A binder for this site on 30S ribosomal protein S8 from Halobacteriales faced a mixed chemical problem. Acidic, basic and nonpolar side chains lay close together on helices and loops, and any charged group that was covered needed compensation for the water it lost. A ranked series of nanobody variants sampled this surface, each made from, and compared with, the best design so far. All structures and binding outcomes came from prediction, and none was measured.

Target sequence: MDDQAIKNEIVYAMVRKRITGGNKKQVTTIVGMPLPSHLEGRGKALIDDLVQDGVVERYGGGHRANVRLSSLDAGVAYLRANDGEVPFGFE

Starting nanobody: QWQLVESGGGLVQAGGSLRLSCTASGFTSNIGVVGWYRQTAGNEREWVASILRNGTTNYADSVKGRFTISRDNAKNTVYLQMNSLKPEDTAVYYCAAFGARAGGPSWGQGTPVTVSS

Predicted structure:
Amino acid sequence: MDDQAIKNEIVYAMVRKRITGGNKKQVTTIVGMPLPSHLEGRGKALIDDLVQDGVVERYGGGHRANVRLSSLDAGVAYLRANDGEVPFGFE
Amino acid sequence: QWQLVESGGGLVQAGGSLRLSCTASGFTSNIGVVGWYRQTAGNEREWVASILRNGTTNYADSVKGRFTISRDNAKNTVYLQMNSLKPEDTAVYYCAAFGARAGGPSWGQGTPVTVSS
């Protein structure tokens, strides 16, 4: 399995849906949107990598943490740096 | 909103082959992650294969070595080449396109496949 491809799909979806600023979503929503169910478990684990990389920020305590992109520009830069497709209309 | 149309299903003898197509229309962007699923009466849809935007593929164990998923981005089409078909492959096959909506994938209407012994 190509972990970088899965991370790119997650960031692509977050950029396309403008999941930044006041727009935060639960981790389950974020990984379930771009990924088939058999990849959701790996996608959830890779959110930790995206947070460590600084492109994704985790918010909230307890069992229902939410995530967002640090900024739209950070998401687009992440995709370009990792050979990911940038969504139409975002440069 | 994506509109997905599956085609290529039909009746085939065991050991035979079929190629299914899933063509997307009404998109403002290229089709994203696509999965093929199949369903028999009274059962939940079963995942068969998936293809990521970069072409990375995954297969259910039951079809590995027999089925091949591929994509043609210029045509907004994903294919499922099904070889060495078995009667247990009989199902309605659906494609699902991910990433267009927050509420889950967009589904096609399905294309029936019958494999006779």
């Amino acid at each position: 399995m190509d972990d970088q491809a899965i991370k790119n799909e997650i960031v692509y979806a977050m950029v396309r849906k403008r999941i930044t600023g006041g727009n935060k979503k639960q981790v389950t929503t974020i990984v379930g949107m771009p990924l088939p169910s058999h990849l959701e478990g790996r996608g959830k684990a890779l959110i930790d990598d995206l947070v460590q990389d600084g492109v994704v920020e985790r918010y909230g305590g307890g069992h229902r943490a939410n995530v967002r992109l640090s900024s739209l520009d950070a998401g687009v830069a992440y995709l370009r740096a990792n050979d990911g497709e940038v969504p139409f209309g975002f440069e | 909103q994506w509109q997905l149309v599956e085609s290529g299903g039909g009746l085939v003898q065991a050991g035979g082959s079929l190629r299914l197509s899933c063509t997307a229309s009404g998109f403002t962007s290229n089709i994203g992650v696509v999965g093929w699923y199949r369903q028999t009466a009274g059962n939940e849809r079963e995942w068969v294969a998936s293809i990521l935007r970069n072409g990375t593929t995954n297969y259910a164990d039951s079809v590995k070595g027999r089925f091949t998923i591929s994509r043609d981005n210029a045509k907004n089409t994903v294919y499922l080449q099904m070889n060495s078909l078995k009667p247990e492959d009989t199902a309605v096959y659906y494609c699902a396109a991910f990433g267009a909506r927050a509420g889950g994938p967009s589904w096609g209407q399905g294309t029936p496949v019958t494999v006779s012994s």

At the start, the binder's second complementarity-determining region (CDR2) lay against the target's N-terminal helix, while CDR3 ran along the target loop from Met33 to Pro36.

## Design 1: Ala100Leu

Ala100Leu, in CDR3, left predicted affinity about the same and was not kept. The alanine's backbone had hydrogen-bonded to target Lys17, whereas leucine only grazed target Arg16 and Lys17. A larger hydrocarbon apparently had little to offer these cationic neighbors.

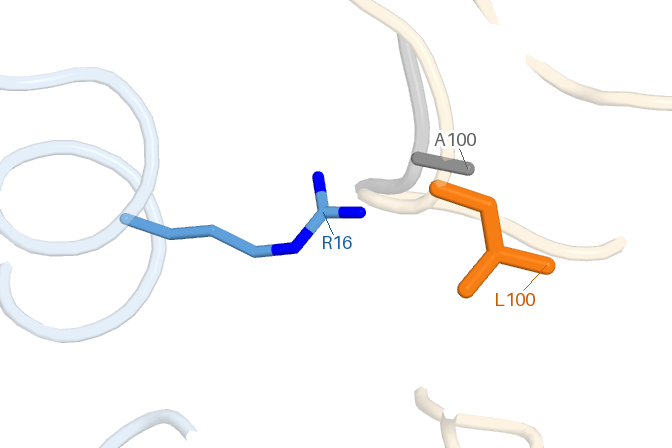
Ala100Leu beside target Arg16, with the old side chain in gray, the new one in orange and the target in blue. These views use one predicted model apiece and draw its polar contacts as dashes; a bond that most other predictions lack is treated as absent in the text.

## Design 2: Phe98Glu

Phe98Glu was computed to be unfavorable. The CDR3 phenylalanine had rested on target Pro34, Leu35 and Pro36, and the glutamate variant could not be placed reliably. A carboxylate was probably a poor partner for this nonpolar stretch.

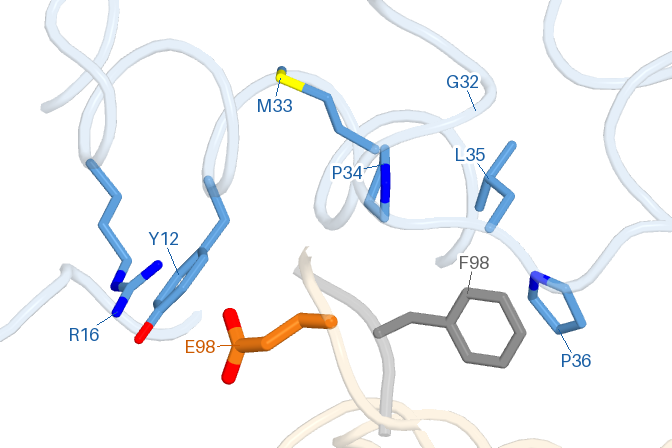
Phe98Glu with target Tyr12, Arg16 and Gly32 to Pro36.

## Design 3: Arg53Gly and Ala102Tyr

Together, Arg53Gly and Ala102Tyr scored far below the starting design. In CDR2, Arg53 had formed a salt bridge and a backbone hydrogen bond with target Glu9, while packing against target Tyr12 and Glu85. Ala102, in CDR3, had merely brushed target Met33. No dependable pose emerged, and although the arginine had more to lose, the two effects could not be separated.

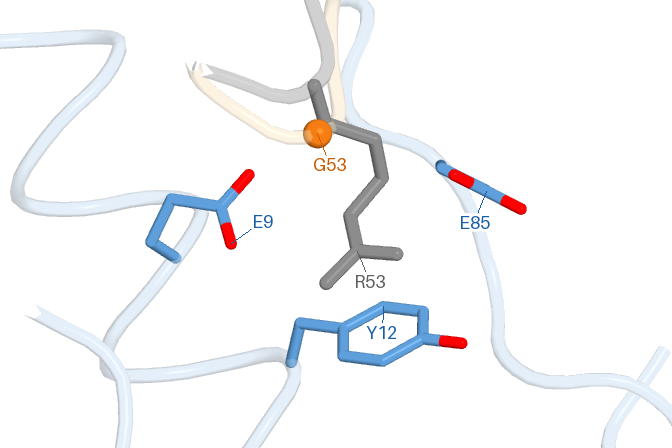
Arg53Gly with target Glu9, Tyr12 and Glu85.

## Design 4: Asn58Arg

With Asn58Arg, predicted affinity was far lower. This CDR2 asparagine had lain against target Met1, and the variant's binding geometry was uncertain. A long cationic side chain may have been hard to accommodate there, but the contacts did not establish why.

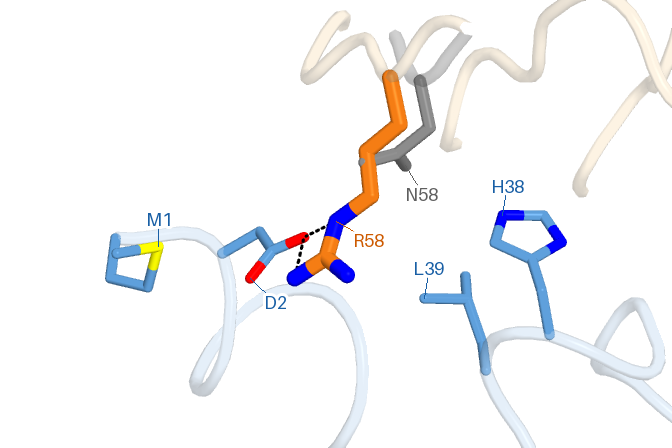
Asn58Arg with target Met1, Asp2, His38 and Leu39.

## Design 5: Phe98Tyr

Phe98Tyr scored level with the starting design and was set aside. Tyrosine covered target Pro34, Leu35 and Pro36 as phenylalanine had, suggesting that the aromatic ring was what mattered. Elsewhere, binder Tyr37 gained hydrogen bonds to target Ser37, while binder Ser50 traded its hydrogen bond to target His38 for contact with Pro36.

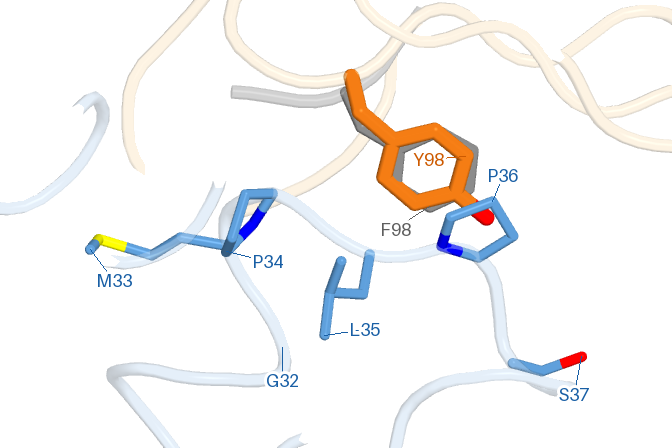
Phe98Tyr with the target segment from Gly32 to Ser37.

## Design 6: Ser29Ala

The CDR1 mutation Ser29Ala lowered predicted affinity. Serine had made only glancing contact with target Arg16 and Phe88, and the alanine variant gave no trustworthy pose. Such marginal contacts did not explain the loss.

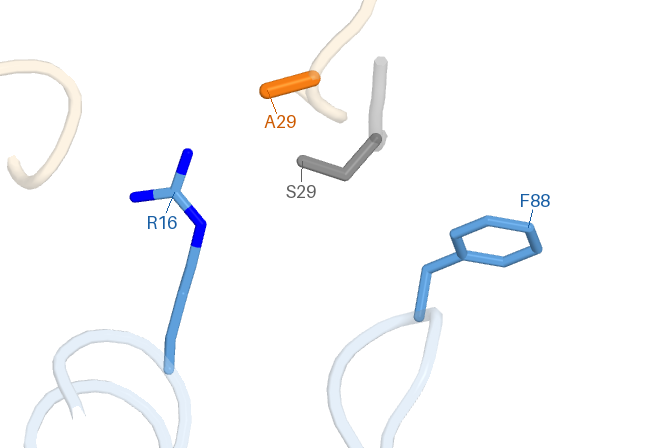
Ser29Ala with target Arg16 and Phe88.

## Design 7: Arg53Val and Phe98Val

Combining Arg53Val with Phe98Val was computed to be strongly unfavorable. Valine could not reproduce the arginine's salt bridge to target Glu9, and it offered less surface than phenylalanine to the target's Pro34 to Pro36 loop. Either loss could have contributed, and the complex could not be modelled with confidence.

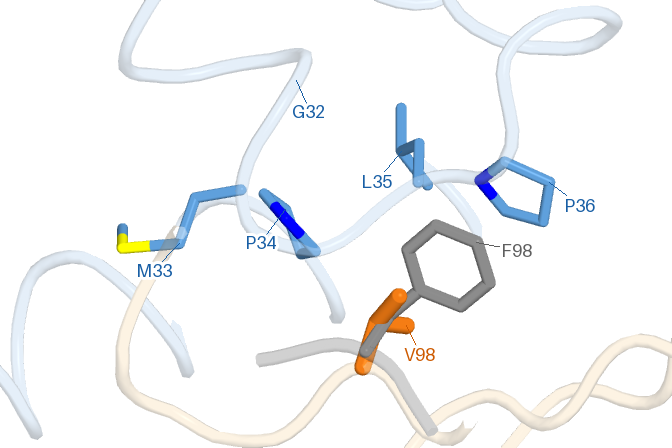
Phe98Val, laid onto the earlier design's pose, with target Gly32 to Pro36.

## Design 8: Ser29Ile and Ser50Leu

The design carrying Ser29Ile and Ser50Leu scored far below the best design so far. Binder Ser29 had been peripheral, but Ser50, in CDR2, had made a hydrogen bond to target His38 that a leucine side chain could not form. Lost polarity or added bulk at either position was a plausible cause, though no reliable pose was available to check.

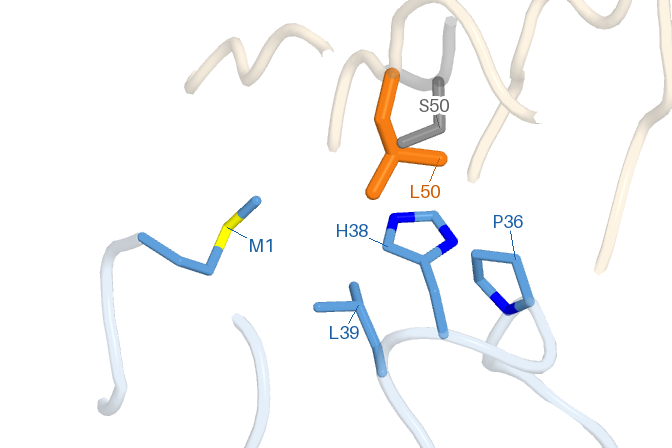
Ser50Leu with target Met1, Pro36, His38 and Leu39.

## Design 9: Arg53His

Arg53His gave a much lower predicted affinity. Its placement was unresolved, but it showed that replacing the arginine alone was costly. Histidine, shorter and mostly neutral, probably could not pair with target Glu9 while also reaching Tyr12 and Glu85.

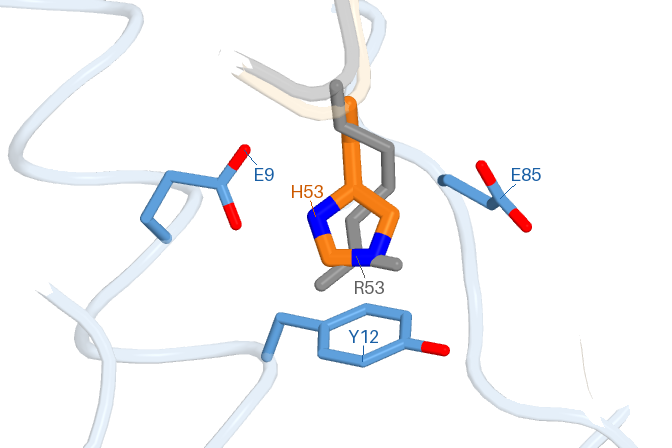
Arg53His with target Glu9, Tyr12 and Glu85.

## Design 10: Leu52Asn and Arg101Trp

Leu52Asn with Arg101Trp was computed to be highly unfavorable, so the starting design remained the reference. Leu52, in CDR2, had packed against target Ala5, while Arg101, in CDR3, had skimmed target Lys17 and Met33. Making a nonpolar contact polar may have hurt, but the pose was uncertain and neither mutation was tested alone.

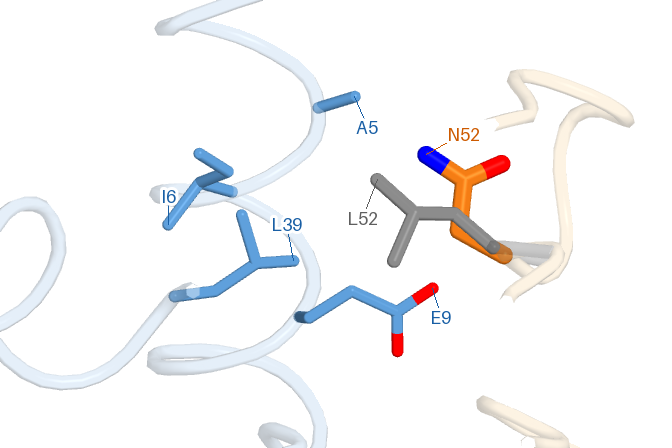
Leu52Asn, laid onto the earlier design's pose, with target Ala5, Ile6, Glu9 and Leu39.

## Design 11: Ala100Asp

Ala100Asp scored far above the starting design and became the best design so far. In place of alanine's backbone hydrogen bond to target Lys17, aspartate formed a salt bridge with target Arg16. Since leucine had made no difference here, the gain probably reflected complementary charge more than size.

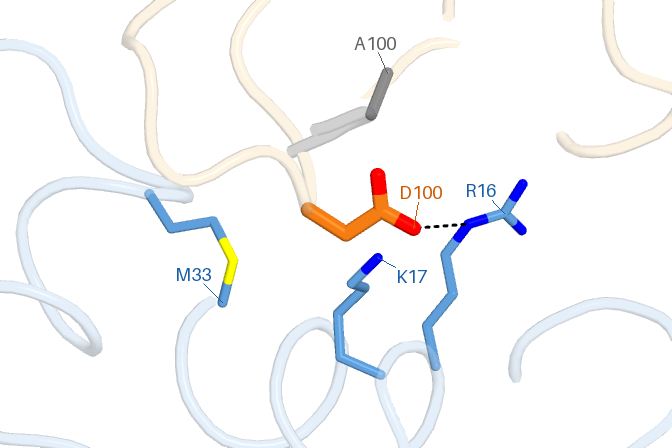
Ala100Asp with target Arg16, Lys17 and Met33.

## Design 12: Arg53Ser

Added to the Asp100 design, Arg53Ser lowered predicted affinity sharply. Serine kept the backbone hydrogen bond to target Glu9 and added one from its side chain, but the salt bridge and the packing against target Glu9, Tyr12 and Glu85 were gone. Hydrogen bonding alone seemed unable to replace arginine's charge and reach.

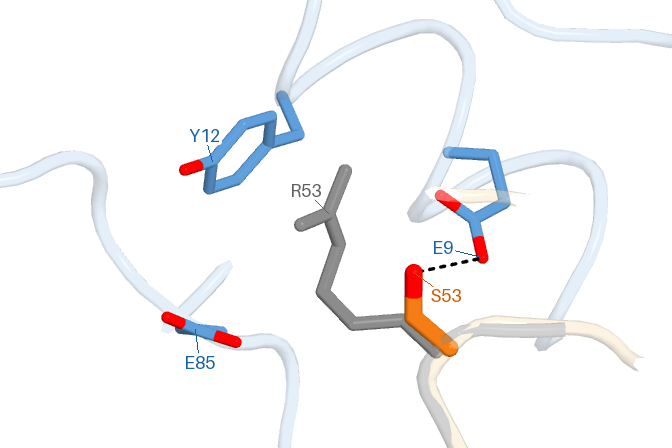
Arg53Ser with target Glu9, Tyr12 and Glu85.

## Design 13: Ser50Thr

Ser50Thr was computed to be favorable and was carried forward with Asp100. Threonine preserved the hydrogen bond to target His38 and added packing against target Pro36, while binder Asn58 gained contact with His38. The extra methyl group probably filled a small space without sacrificing the hydroxyl.

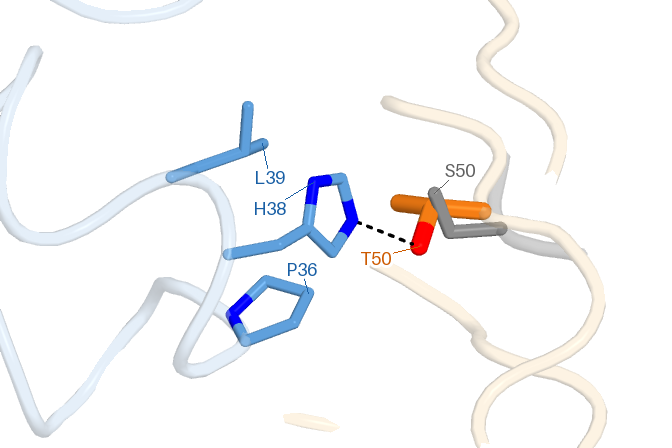
Ser50Thr with target Pro36, His38 and Leu39.

## Design 14: Asn30Asp

Asn30Asp, in CDR1, was computed to be about neutral and was not retained. Asparagine had touched and hydrogen-bonded to target Glu85, whereas aspartate made a hydrogen bond to target Tyr12 and a salt bridge to Arg16. Binder Thr28 also lost contact with target Phe88, so gains and losses may have cancelled.

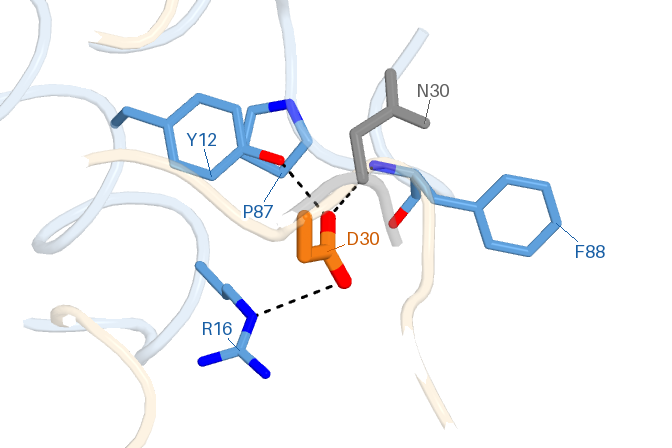
Asn30Asp, with the old binder laid onto the new pose, beside target Tyr12, Arg16, Pro87 and Phe88.

## Design 15: Phe27Thr

After Phe27Thr, predicted affinity was essentially unchanged, and phenylalanine stayed. This CDR1 ring had scarcely reached target Arg16, and threonine made no persistent contact, consistent with a position that contributed little.

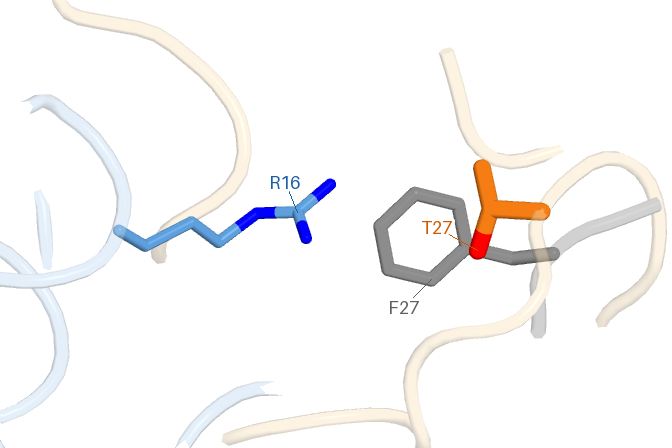
Phe27Thr with target Arg16.

## Design 16: Asn58Phe and Ala102Glu

Asn58Phe and Ala102Glu together raised predicted affinity, and both joined the best design so far. Where Asn58 had contacted target His38, phenylalanine spread across Asp2, His38 and Leu39. Glu102 replaced alanine's faint touch on target Met33 with packing against Thr29 and Met33 and a salt bridge to Lys25. These additions apparently outweighed the packing lost by binder Thr28, Asn30 and Leu52 against target Phe88, Glu85 and Ile6, respectively, although neither mutation could be credited alone.

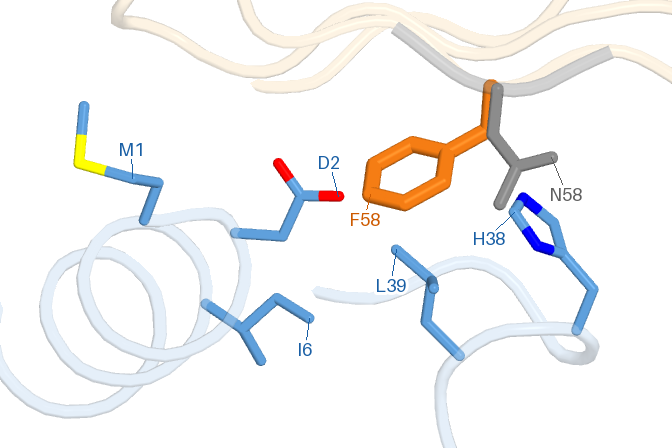
Asn58Phe with target Met1, Asp2, Ile6, His38 and Leu39.

## Design 17: Asn54Tyr

Asn54Tyr scored far below the best design so far. The CDR2 asparagine had hardly met target Ala5, whereas tyrosine lay against target Asp83, Gly84 and Glu85 and hydrogen-bonded to the Glu85 backbone. Binder Leu52 regained contact with target Ile6, but binder Asp100 lost its packing against target Arg16. The ring may have shifted the binder, though these contacts did not readily explain so large a penalty.

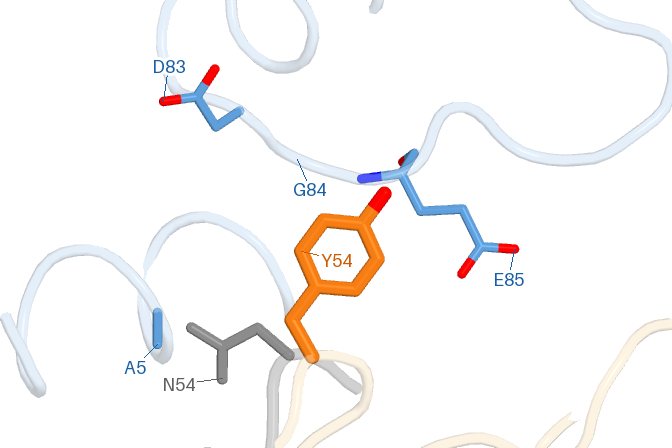
Asn54Tyr with target Ala5, Asp83, Gly84 and Glu85.

## Design 18: Phe98Tyr

In this later background, Phe98Tyr again left predicted affinity about the same and was not adopted. Either ring covered target Pro34 to Pro36, and the hydroxyl brought no evident benefit. Binder Asp100 and Glu102 lost packing against target Arg16 and Met33, respectively, without a clear cost.

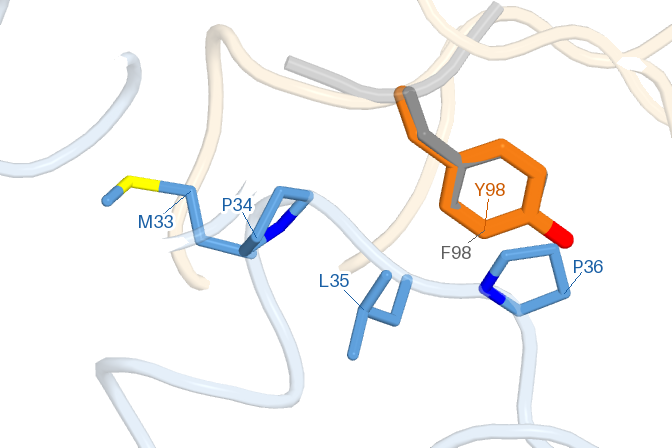
Phe98Tyr with target Met33, Pro34, Leu35 and Pro36.

## The best design and the target's preferences

Design 16 was the best overall, carrying Ser50Thr, Asn58Phe, Ala100Asp and Ala102Glu. It scored far above the start, and its interface was predicted with confidence.

Final nanobody: QWQLVESGGGLVQAGGSLRLSCTASGFTSNIGVVGWYRQTAGNEREWVATILRNGTTFYADSVKGRFTISRDNAKNTVYLQMNSLKPEDTAVYYCAAFGDREGGPSWGQGTPVTVSS

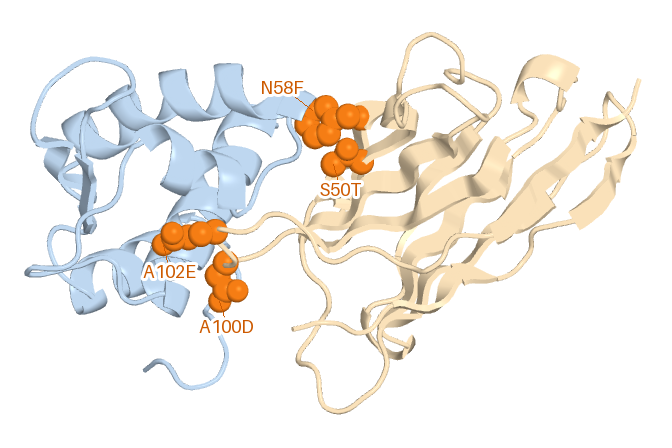
The whole final complex, with the target in pale blue, the binder in pale orange and the side chains that differ from the start as orange spheres.

The predictions favored a binder that matched the target's charges locally. This meant arginine at binder position 53 against target Glu9, and aspartate at 100 against target Arg16. They also favored phenylalanine or tyrosine at 98 over the target's Pro34 to Pro36 loop, and threonine at 50 against target Pro36 and His38. Phenylalanine at 58, near target His38 and Leu39, and glutamate at 102, near target Lys25, were supported only as a pair. Binder Val33, Trp47, Leu52, Thr56 and the Gly99 backbone completed the modelled interface, though none was varied alone.

The predictions disfavored every tested design lacking binder Arg53, as well as glutamate at 98, arginine at 58, tyrosine at 54 and alanine at 29. Extra contacts were not sufficient in themselves: predicted affinity rose when a complementary charge or a well-fitting group was added while the central contacts of binder Arg53 and Phe98 stayed intact.